Reading the interface between a minibinder and a STAS domain

The binder covers a mostly helical surface on a STAS domain-containing protein from a Verrucomicrobiota bacterium, where hydrophobic side chains lie among serines and a few charged residues. All structures and outcomes here are computed, and none has been tested by experiment.

Target sequence: MKRAAQLRISEKIEGQDRILSFHGSADILSMPSVQALLSRYSREEIRLLLVDLSETEFINSPVWAVITLYARKQRDQSRVAIIGMSERIKGSFEMMGLQKELLTFPDIETARRELLQ

Starting binder, 93 residues: HHHHEEDGEDSEEDEELRDRLMEMFDELEERAEKVADKIERAGGDEGSLEDLREYNLLENIIFRILIALFVNDFDDTVERVERRMAAFNERFN

The two are predicted to dock like this:
Amino acid sequence: MKRAAQLRISEKIEGQDRILSFHGSADILSMPSVQALLSRYSREEIRLLLVDLSETEFINSPVWAVITLYARKQRDQSRVAIIGMSERIKGSFEMMGLQKELLTFPDIETARRELLQ
Amino acid sequence: HHHHEEDGEDSEEDEELRDRLMEMFDELEERAEKVADKIERAGGDEGSLEDLREYNLLENIIFRILIALFVNDFDDTVERVERRMAAFNERFN
């Protein structure tokens, strides 16, 4: 597992939608930054949050927990989806059972089509 | 010996349960680091399926602990986590 790269988060704002792209490794060291960002979003009127993992090398439980809690708290007002997992991340995601907690799609366009009805 | 009674009795139980979850978290994080290092030494993404399974089961338990700690919902969570840890230890120790 590669855990050397620091997390860099890119935010794209599109009206009431947000796309967060994670670059590098999302772990316990980056969890406070992710948590702070999602706490801010919880006070905004976000319709759709897409977490794009297509450039993510590693992600584990601390960051998954923060994302999952955001998704649970916002479920009546907002949609949250995970985008672009590599086969390795998807394999870990499924073995951890996270598919029971988080929606996933292969790309942003599919997610928008399915969730913005 | 007298002790002032406040609503702290429920808080004291929650603090004990929180402390137990924190101890389990620390133990599991240490083990997950060791398994991750083992996987990395074996070639990273191509570690043995058993090591990858062990790592992901540890991460699932850690995930549940973190959820409980974040929402302060400790009662049933501690018992469930302890059962999962016991089953994990029996399988991987």

The binder's second helix lies along this surface. Near one end, its R53, N56 and N60 meet the stretch from S92 to M96 of the target. In the middle, its E59 hydrogen bonds to target S61, and its F63 sits among target W64, A65, T68 and L98. Farther along, its L66, I67, F70 and V71 cover a patch that includes target M31, P62, V66 and L69. Each design edits the running best, initially this starting binder, and is compared with it.

The first design changes R to E at position 53, Y to F at 55, E to F at 59 and I to T at 67. Predicted affinity decreases sharply. No reliable complex emerges, so only the old contacts can guide us. Phenylalanine cannot reproduce the hydrogen bonds from binder E59 to target S61, and threonine offers target A65 and L69 less hydrophobic surface. Either loss could contribute.

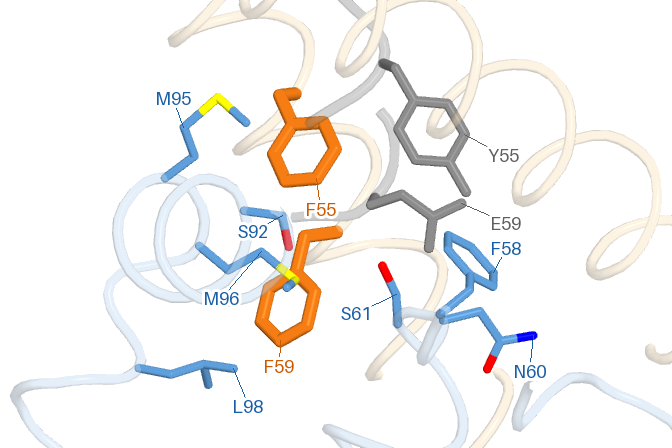
E to F at 59 and Y to F at 55 near target F58, N60, S61 and M96, with old side chains gray, new ones orange and target residues blue. In every panel, a dashed line is a polar contact in that particular model; the text goes by what most predictions agree on, which may be fewer bonds.

Next comes R to D at position 64, alone. The modelled interaction gets stronger, and this becomes the running best. Neither side chain has a lasting contact with the target, although binder L52 now rests against target M95. The charge reversal may act indirectly, but the contacts do not show how.

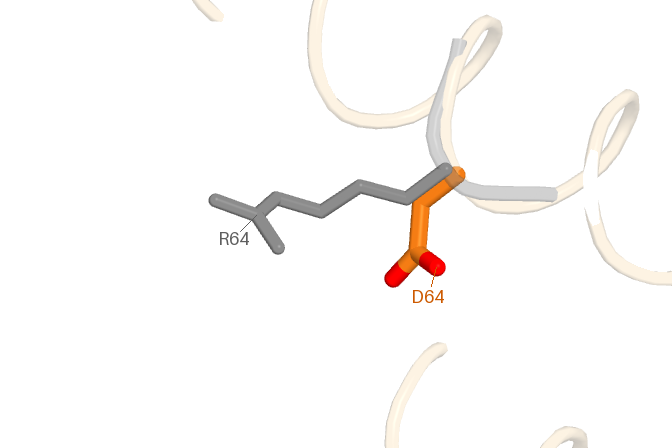
R to D at 64, with no target residue close enough to be drawn.

The third design combines Y to W at position 55, N to Q at 60 and L to Y at 66. The modelled interaction gets much weaker. The binder's Y66 lies against target M31, A65 and V66, whereas leucine touched S61 and P62. Binder Q60 hydrogen bonds to the backbone of target M95 instead of M96, and binder W55 only grazes target S92. The salt bridge from binder D45 to target R88 and the contact of binder L52 with target M95 disappear, suggesting that the larger side chains shift the helix.

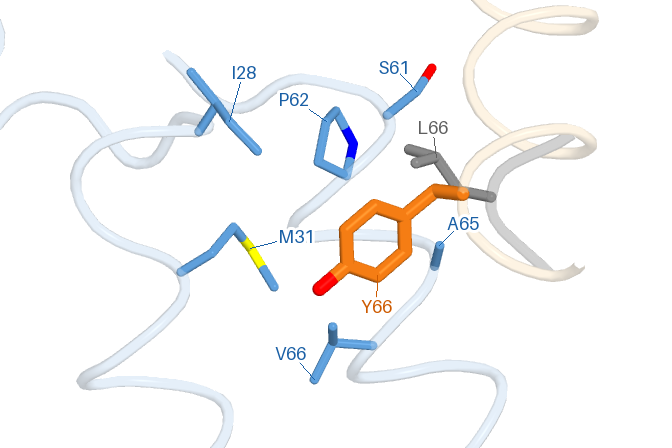
L to Y at 66, with target M31, S61, P62, A65 and V66.

With D to L at position 37, Y to E at 55, E to M at 59 and F to Y at 63, predicted affinity decreases steeply. The binder cannot be placed with any certainty. Methionine gives up glutamate's hydrogen bonds to target S61, while tyrosine brings a hydroxyl toward the hydrophobic site by target W64 and L98. Both are plausible costs.

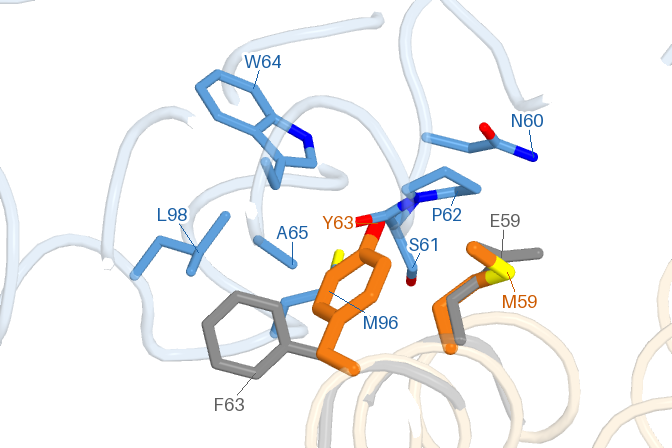
F to Y at 63 and E to M at 59, overlaid on the earlier pose beside target S61, W64, M96 and L98.

Another design makes D to L at position 37, L to I at 52, F to K at 63 and I to Q at 67. The modelled interaction becomes far weaker, with no dependable binding arrangement. Binder F63 and I67 covered the target's surface around W64, A65 and L69. Burying a charge or an amide there would mean stripping away its water with little in return, a likely part of the loss.

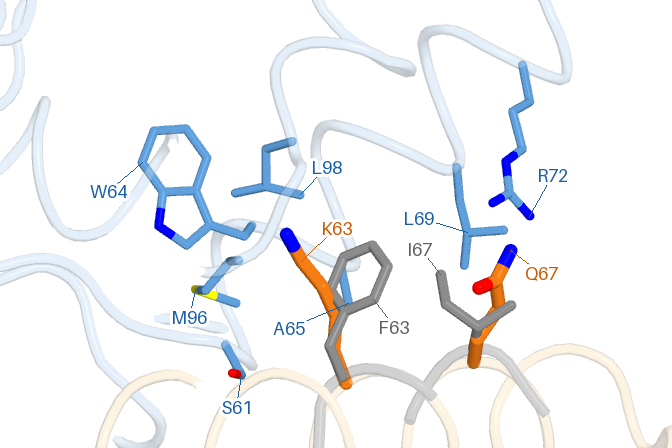
F to K at 63 and I to Q at 67, overlaid on the earlier pose near target W64, A65, L69 and L98.

The sixth design takes L to Y at position 66 by itself. Predicted affinity decreases greatly, and the binder's placement becomes uncertain. Leucine fitted against target S61 and P62, where a long, rigid ring probably lacks room. This edit is damaging even without the companions it had in the third design.

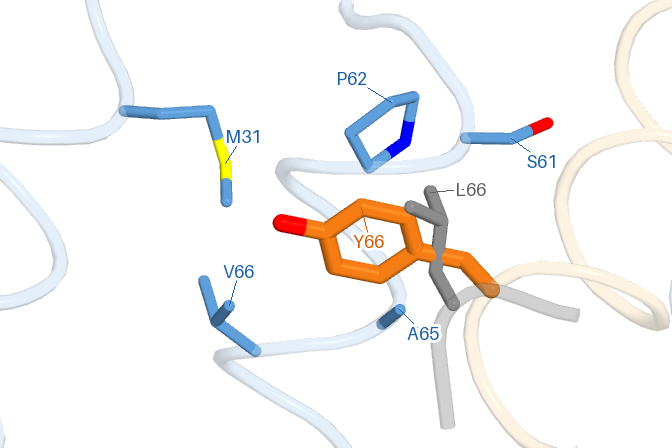
L to Y at 66, shown beside target M31, S61, P62 and A65.

Now come N to R at position 60, I to K at 62, F to M at 63 and E to P at 79. Predicted affinity increases, and all four enter the running best. Binder R60 keeps the hydrogen bond to the backbone of target M96, adds one to that of G97 and forms a salt bridge with E101, though it approaches the like-charged R72. Binder M63 fills the same site as phenylalanine, K62 only brushes target S61, and P79 makes no steady contact. Binder E59 loses its backbone's hydrogen bond to target S61. Arginine's reach is an attractive explanation for the gain, but no design isolates it.

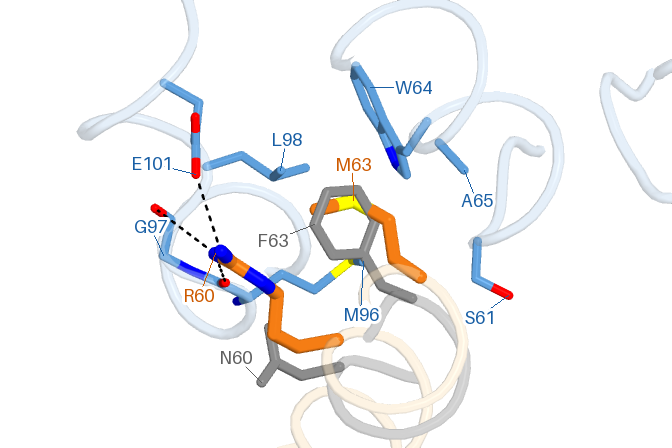
F to M at 63 and N to R at 60, with target W64, M96, G97, L98 and E101.

The following design has R to Q at position 60, K to L at 62 and F to Y at 70. The modelled interaction gets considerably weaker, leaving no trustworthy complex. Glutamine cannot form the salt bridge to target E101, and tyrosine adds a polar group where binder F70 met target M31, V66 and L69. Their effects cannot be separated from that of the leucine.

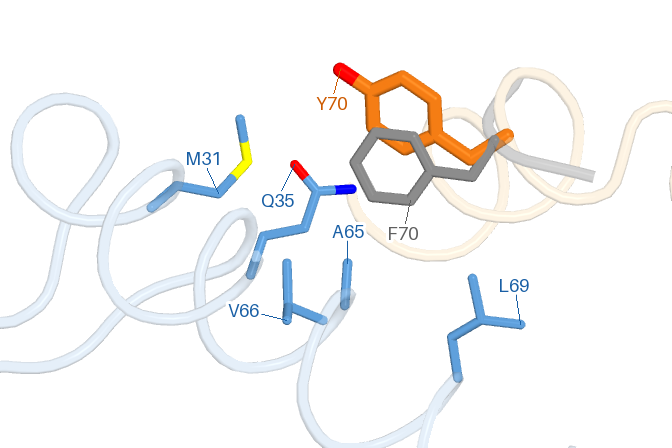
F to Y at 70, overlaid on the earlier pose among target M31, Q35, V66 and L69.

Changing only K to Y at position 62 brings a large decrease in predicted affinity. No convincing arrangement is found. Lysine had just a glancing contact with target S61, so lost contacts explain little. Perhaps this spot accepts isoleucine or a flexible lysine but is crowded by a ring.

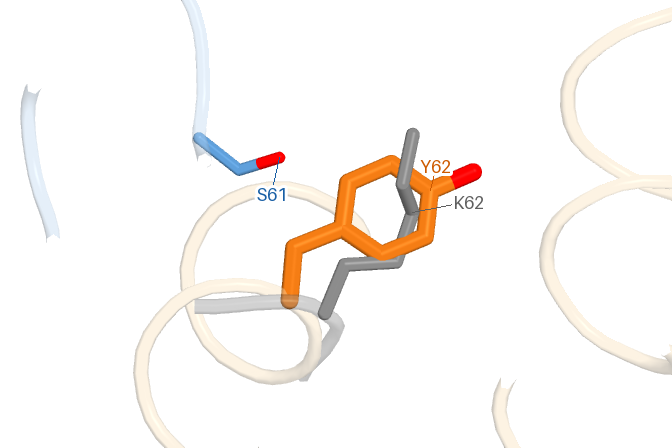
K to Y at 62, overlaid on the earlier pose next to target S61.

The tenth design carries D to N at position 45, R to Y at 53 and R to I at 60. Predicted affinity decreases markedly, and the complex is left unresolved. Isoleucine has neither the charge to pair with target E101 nor side-chain donors for the backbone of M96 and G97. The edit at 53 could also disturb the contact with target M95.

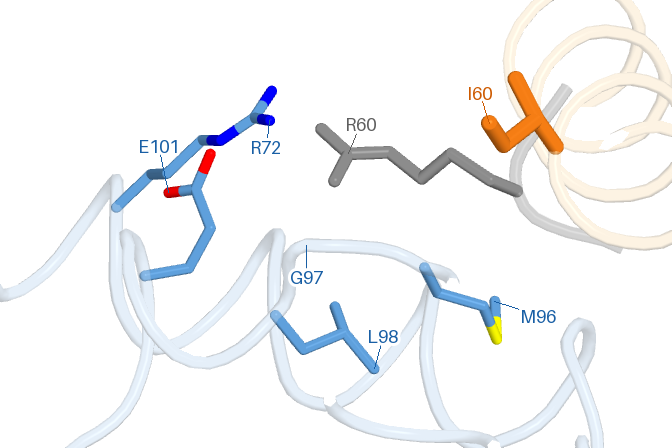
R to I at 60, with target R72, M96, G97 and E101.

After a single edit, M to Q at position 63, the modelled interaction gets much weaker. The binder has no well-defined position. Glutamine is close to methionine in size, so polarity is the likely cause: the site formed by target W64, A65, T68 and L98 appears to need a nonpolar occupant.

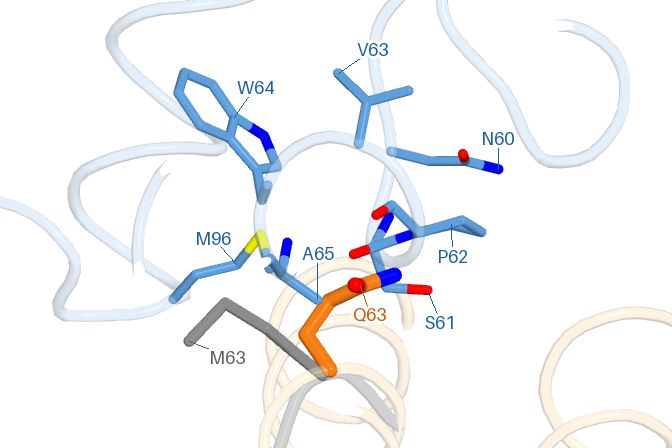
M to Q at 63, overlaid on the earlier pose near target S61, W64, A65 and M96.

The next design joins N to K at position 56, K to F at 62 and I to F at 67. Predicted affinity decreases heavily. The binder docks differently, with its F67 against target I28, away from A65, T68 and L69. Binder K56 and F62 have no stable contacts, and the hydrogen bond from binder N56 to target S92 is gone. The bulkier set may not fit the original arrangement.

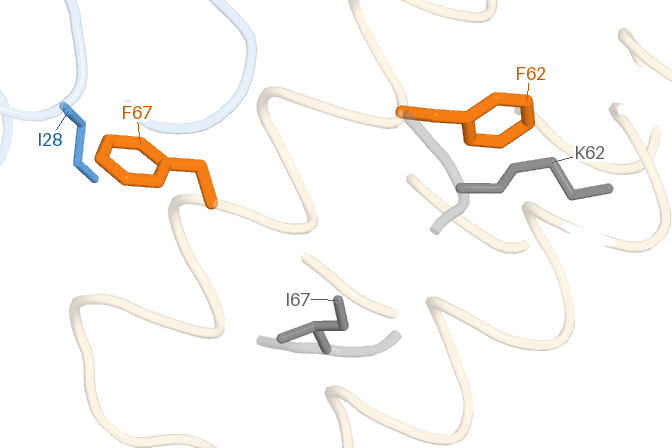
I to F at 67 and K to F at 62 with target I28, the old binder overlaid on the new pose.

For Y to F at position 55, N to D at 56, I to A at 67 and F to L at 70, the modelled interaction is far weaker. No credible complex forms. Alanine and leucine would cover less of the hydrophobic patch around target L69, and aspartate puts a charge where binder N56 lay against target S92, M95 and M96. Any of these could matter.

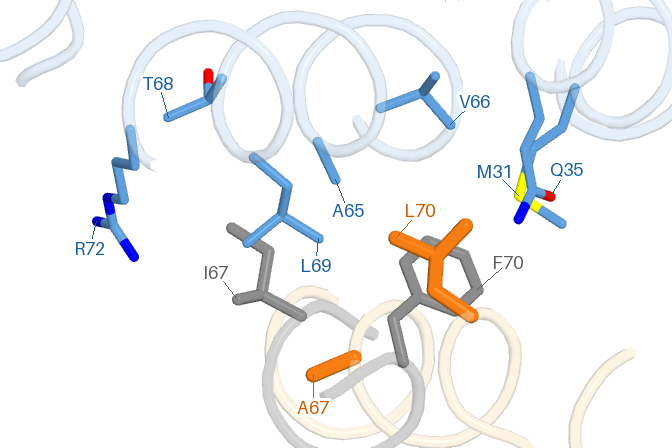
F to L at 70 and I to A at 67, with target M31, A65, V66 and L69.

With I to M at position 61, predicted affinity is essentially unchanged, and the edit is not kept. Neither residue engages the target steadily, which fits the outcome. Binder M63 gains a contact with target M96, without evident benefit.

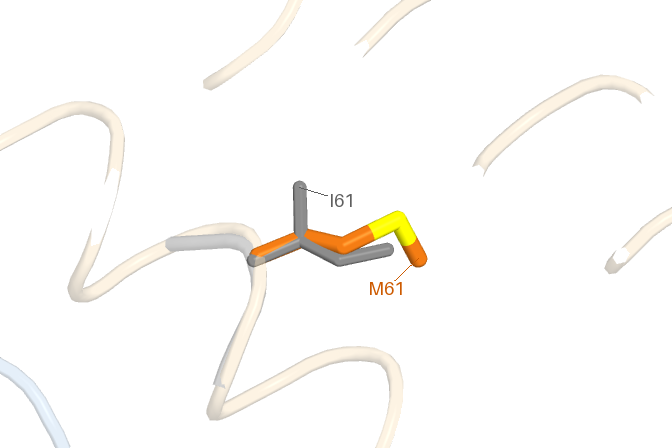
I to M at 61, with no target residue near enough to appear.

The fifteenth design makes S to P at position 48, V to T at 71 and R to T at 80. The modelled interaction gets stronger, and the running best takes all three. Binder R80 sat near target R72, so removing its charge may relieve repulsion. Binder T71 touches target L69 as valine did, and P48, which has no steady contact, might stiffen its loop. Their individual shares are unknown.

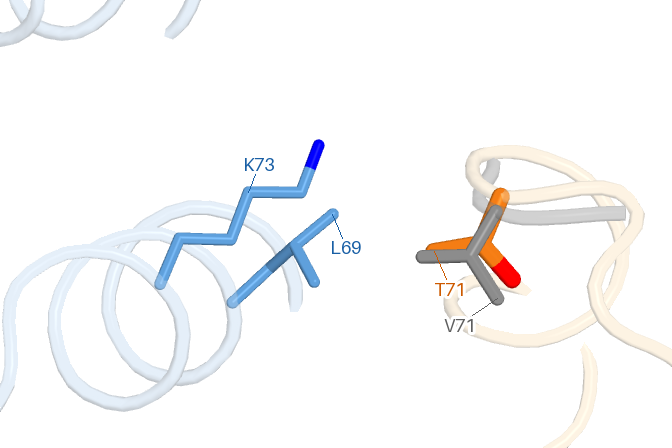
V to T at 71, with target L69 and K73.

R to V at position 53 leaves the modelled interaction about as strong, so arginine stays. Arginine lay against target M95, which the shorter valine scarcely reaches. That contact seems to contribute little.

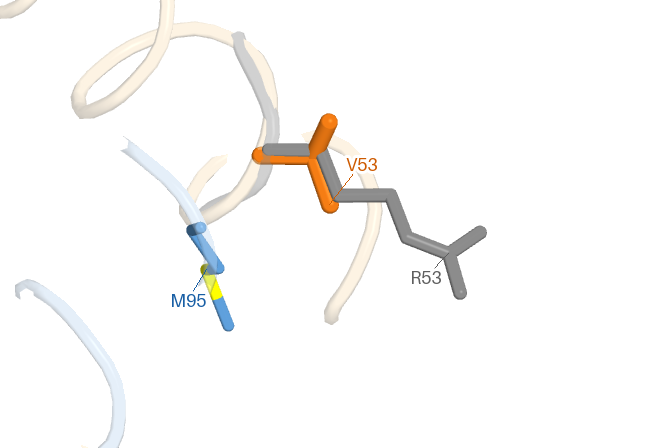
R to V at 53, beside target M95.

A further design brings together E to R at position 59, K to Y at 62 and I to M at 67. Predicted affinity decreases sharply, with no reliable placement. Arginine removes the carboxylate that hydrogen bonded to the side chain and backbone of target S61. However, tyrosine at 62 was already damaging alone, so this says little about the other edits.

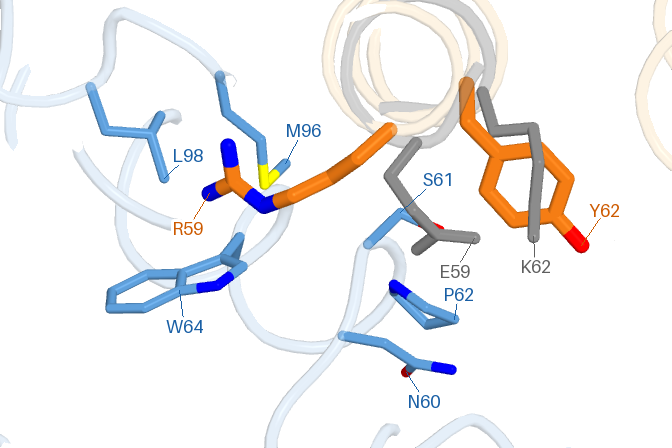
E to R at 59 and K to Y at 62, overlaid on the earlier pose near target N60, S61 and M96.

Under M to L at position 22, M to L at 24, K to R at 34 and L to H at 52, predicted affinity holds roughly level. None is carried forward. The first three lie in the binder's first helix, clear of the target. Binder H52 preserves leucine's contact with target M95, and binder L49 joins it, suggesting a tolerant edge.

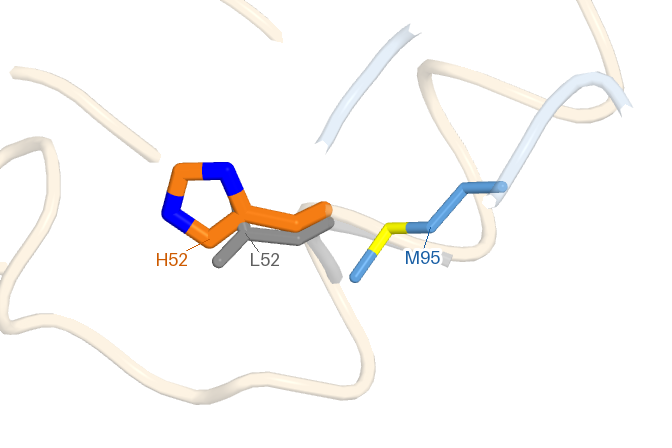
L to H at 52, next to target M95.

The nineteenth design changes R to H at position 53, E to Y at 59, R to L at 60 and L to A at 66. The modelled interaction gets much weaker, and no arrangement is dependable. The edits remove the side chains that bonded to target S61 and E101 and shrink the one covering P62 and A65, so several causes are possible.

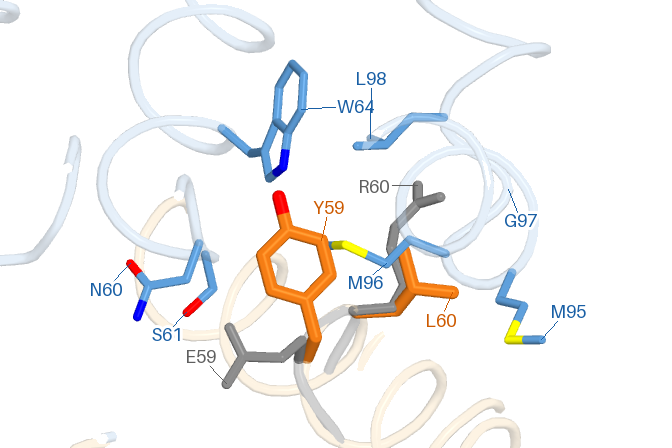
E to Y at 59 and R to L at 60, overlaid on the earlier pose with target S61, M96 and G97.

The best overall is the fifteenth design, with a confidently modelled interface and a predicted affinity far above that of the start. It carries P48, R60, K62, M63, D64, T71, P79 and T80.

Final binder: HHHHEEDGEDSEEDEELRDRLMEMFDELEERAEKVADKIERAGGDEGPLEDLREYNLLERIKMDILIALFTNDFDDTVPTVERRMAAFNERFN

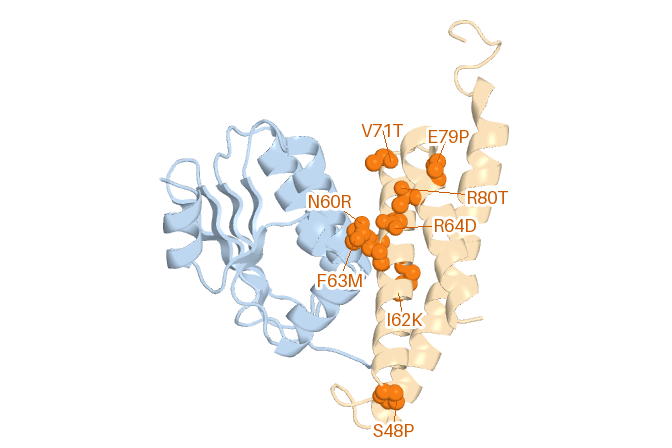
The final complex, with the target pale blue, the binder pale orange and side chains that differ from the start as orange spheres.

For this target, the predictions favor a helix with a hydrophobic center and polar anchors beside it. Binder position 63 needs a nonpolar side chain, methionine or phenylalanine, against target W64, A65, T68 and L98. Leucine at 66, isoleucine at 67 and phenylalanine at 70 extend the cover across target P62, L69 and M31. The favored polar residues are asparagine at 56 for target S92, glutamate at 59 for S61, and arginine at 60 for E101 and the M96 backbone, while aspartate at 45 pairs with target R88. Apart from 63 and 66, these positions were only edited in combination, so those preferences are less certain.

The predictions also favor aspartate over arginine at binder position 64, and possibly a neutral residue at 80, near target R72. Positions 52, 53 and 61 allow some variation. The clearest things to avoid, each costly to predicted affinity on its own, are the polar glutamine at 63 and the bulky tyrosine at 62 or 66.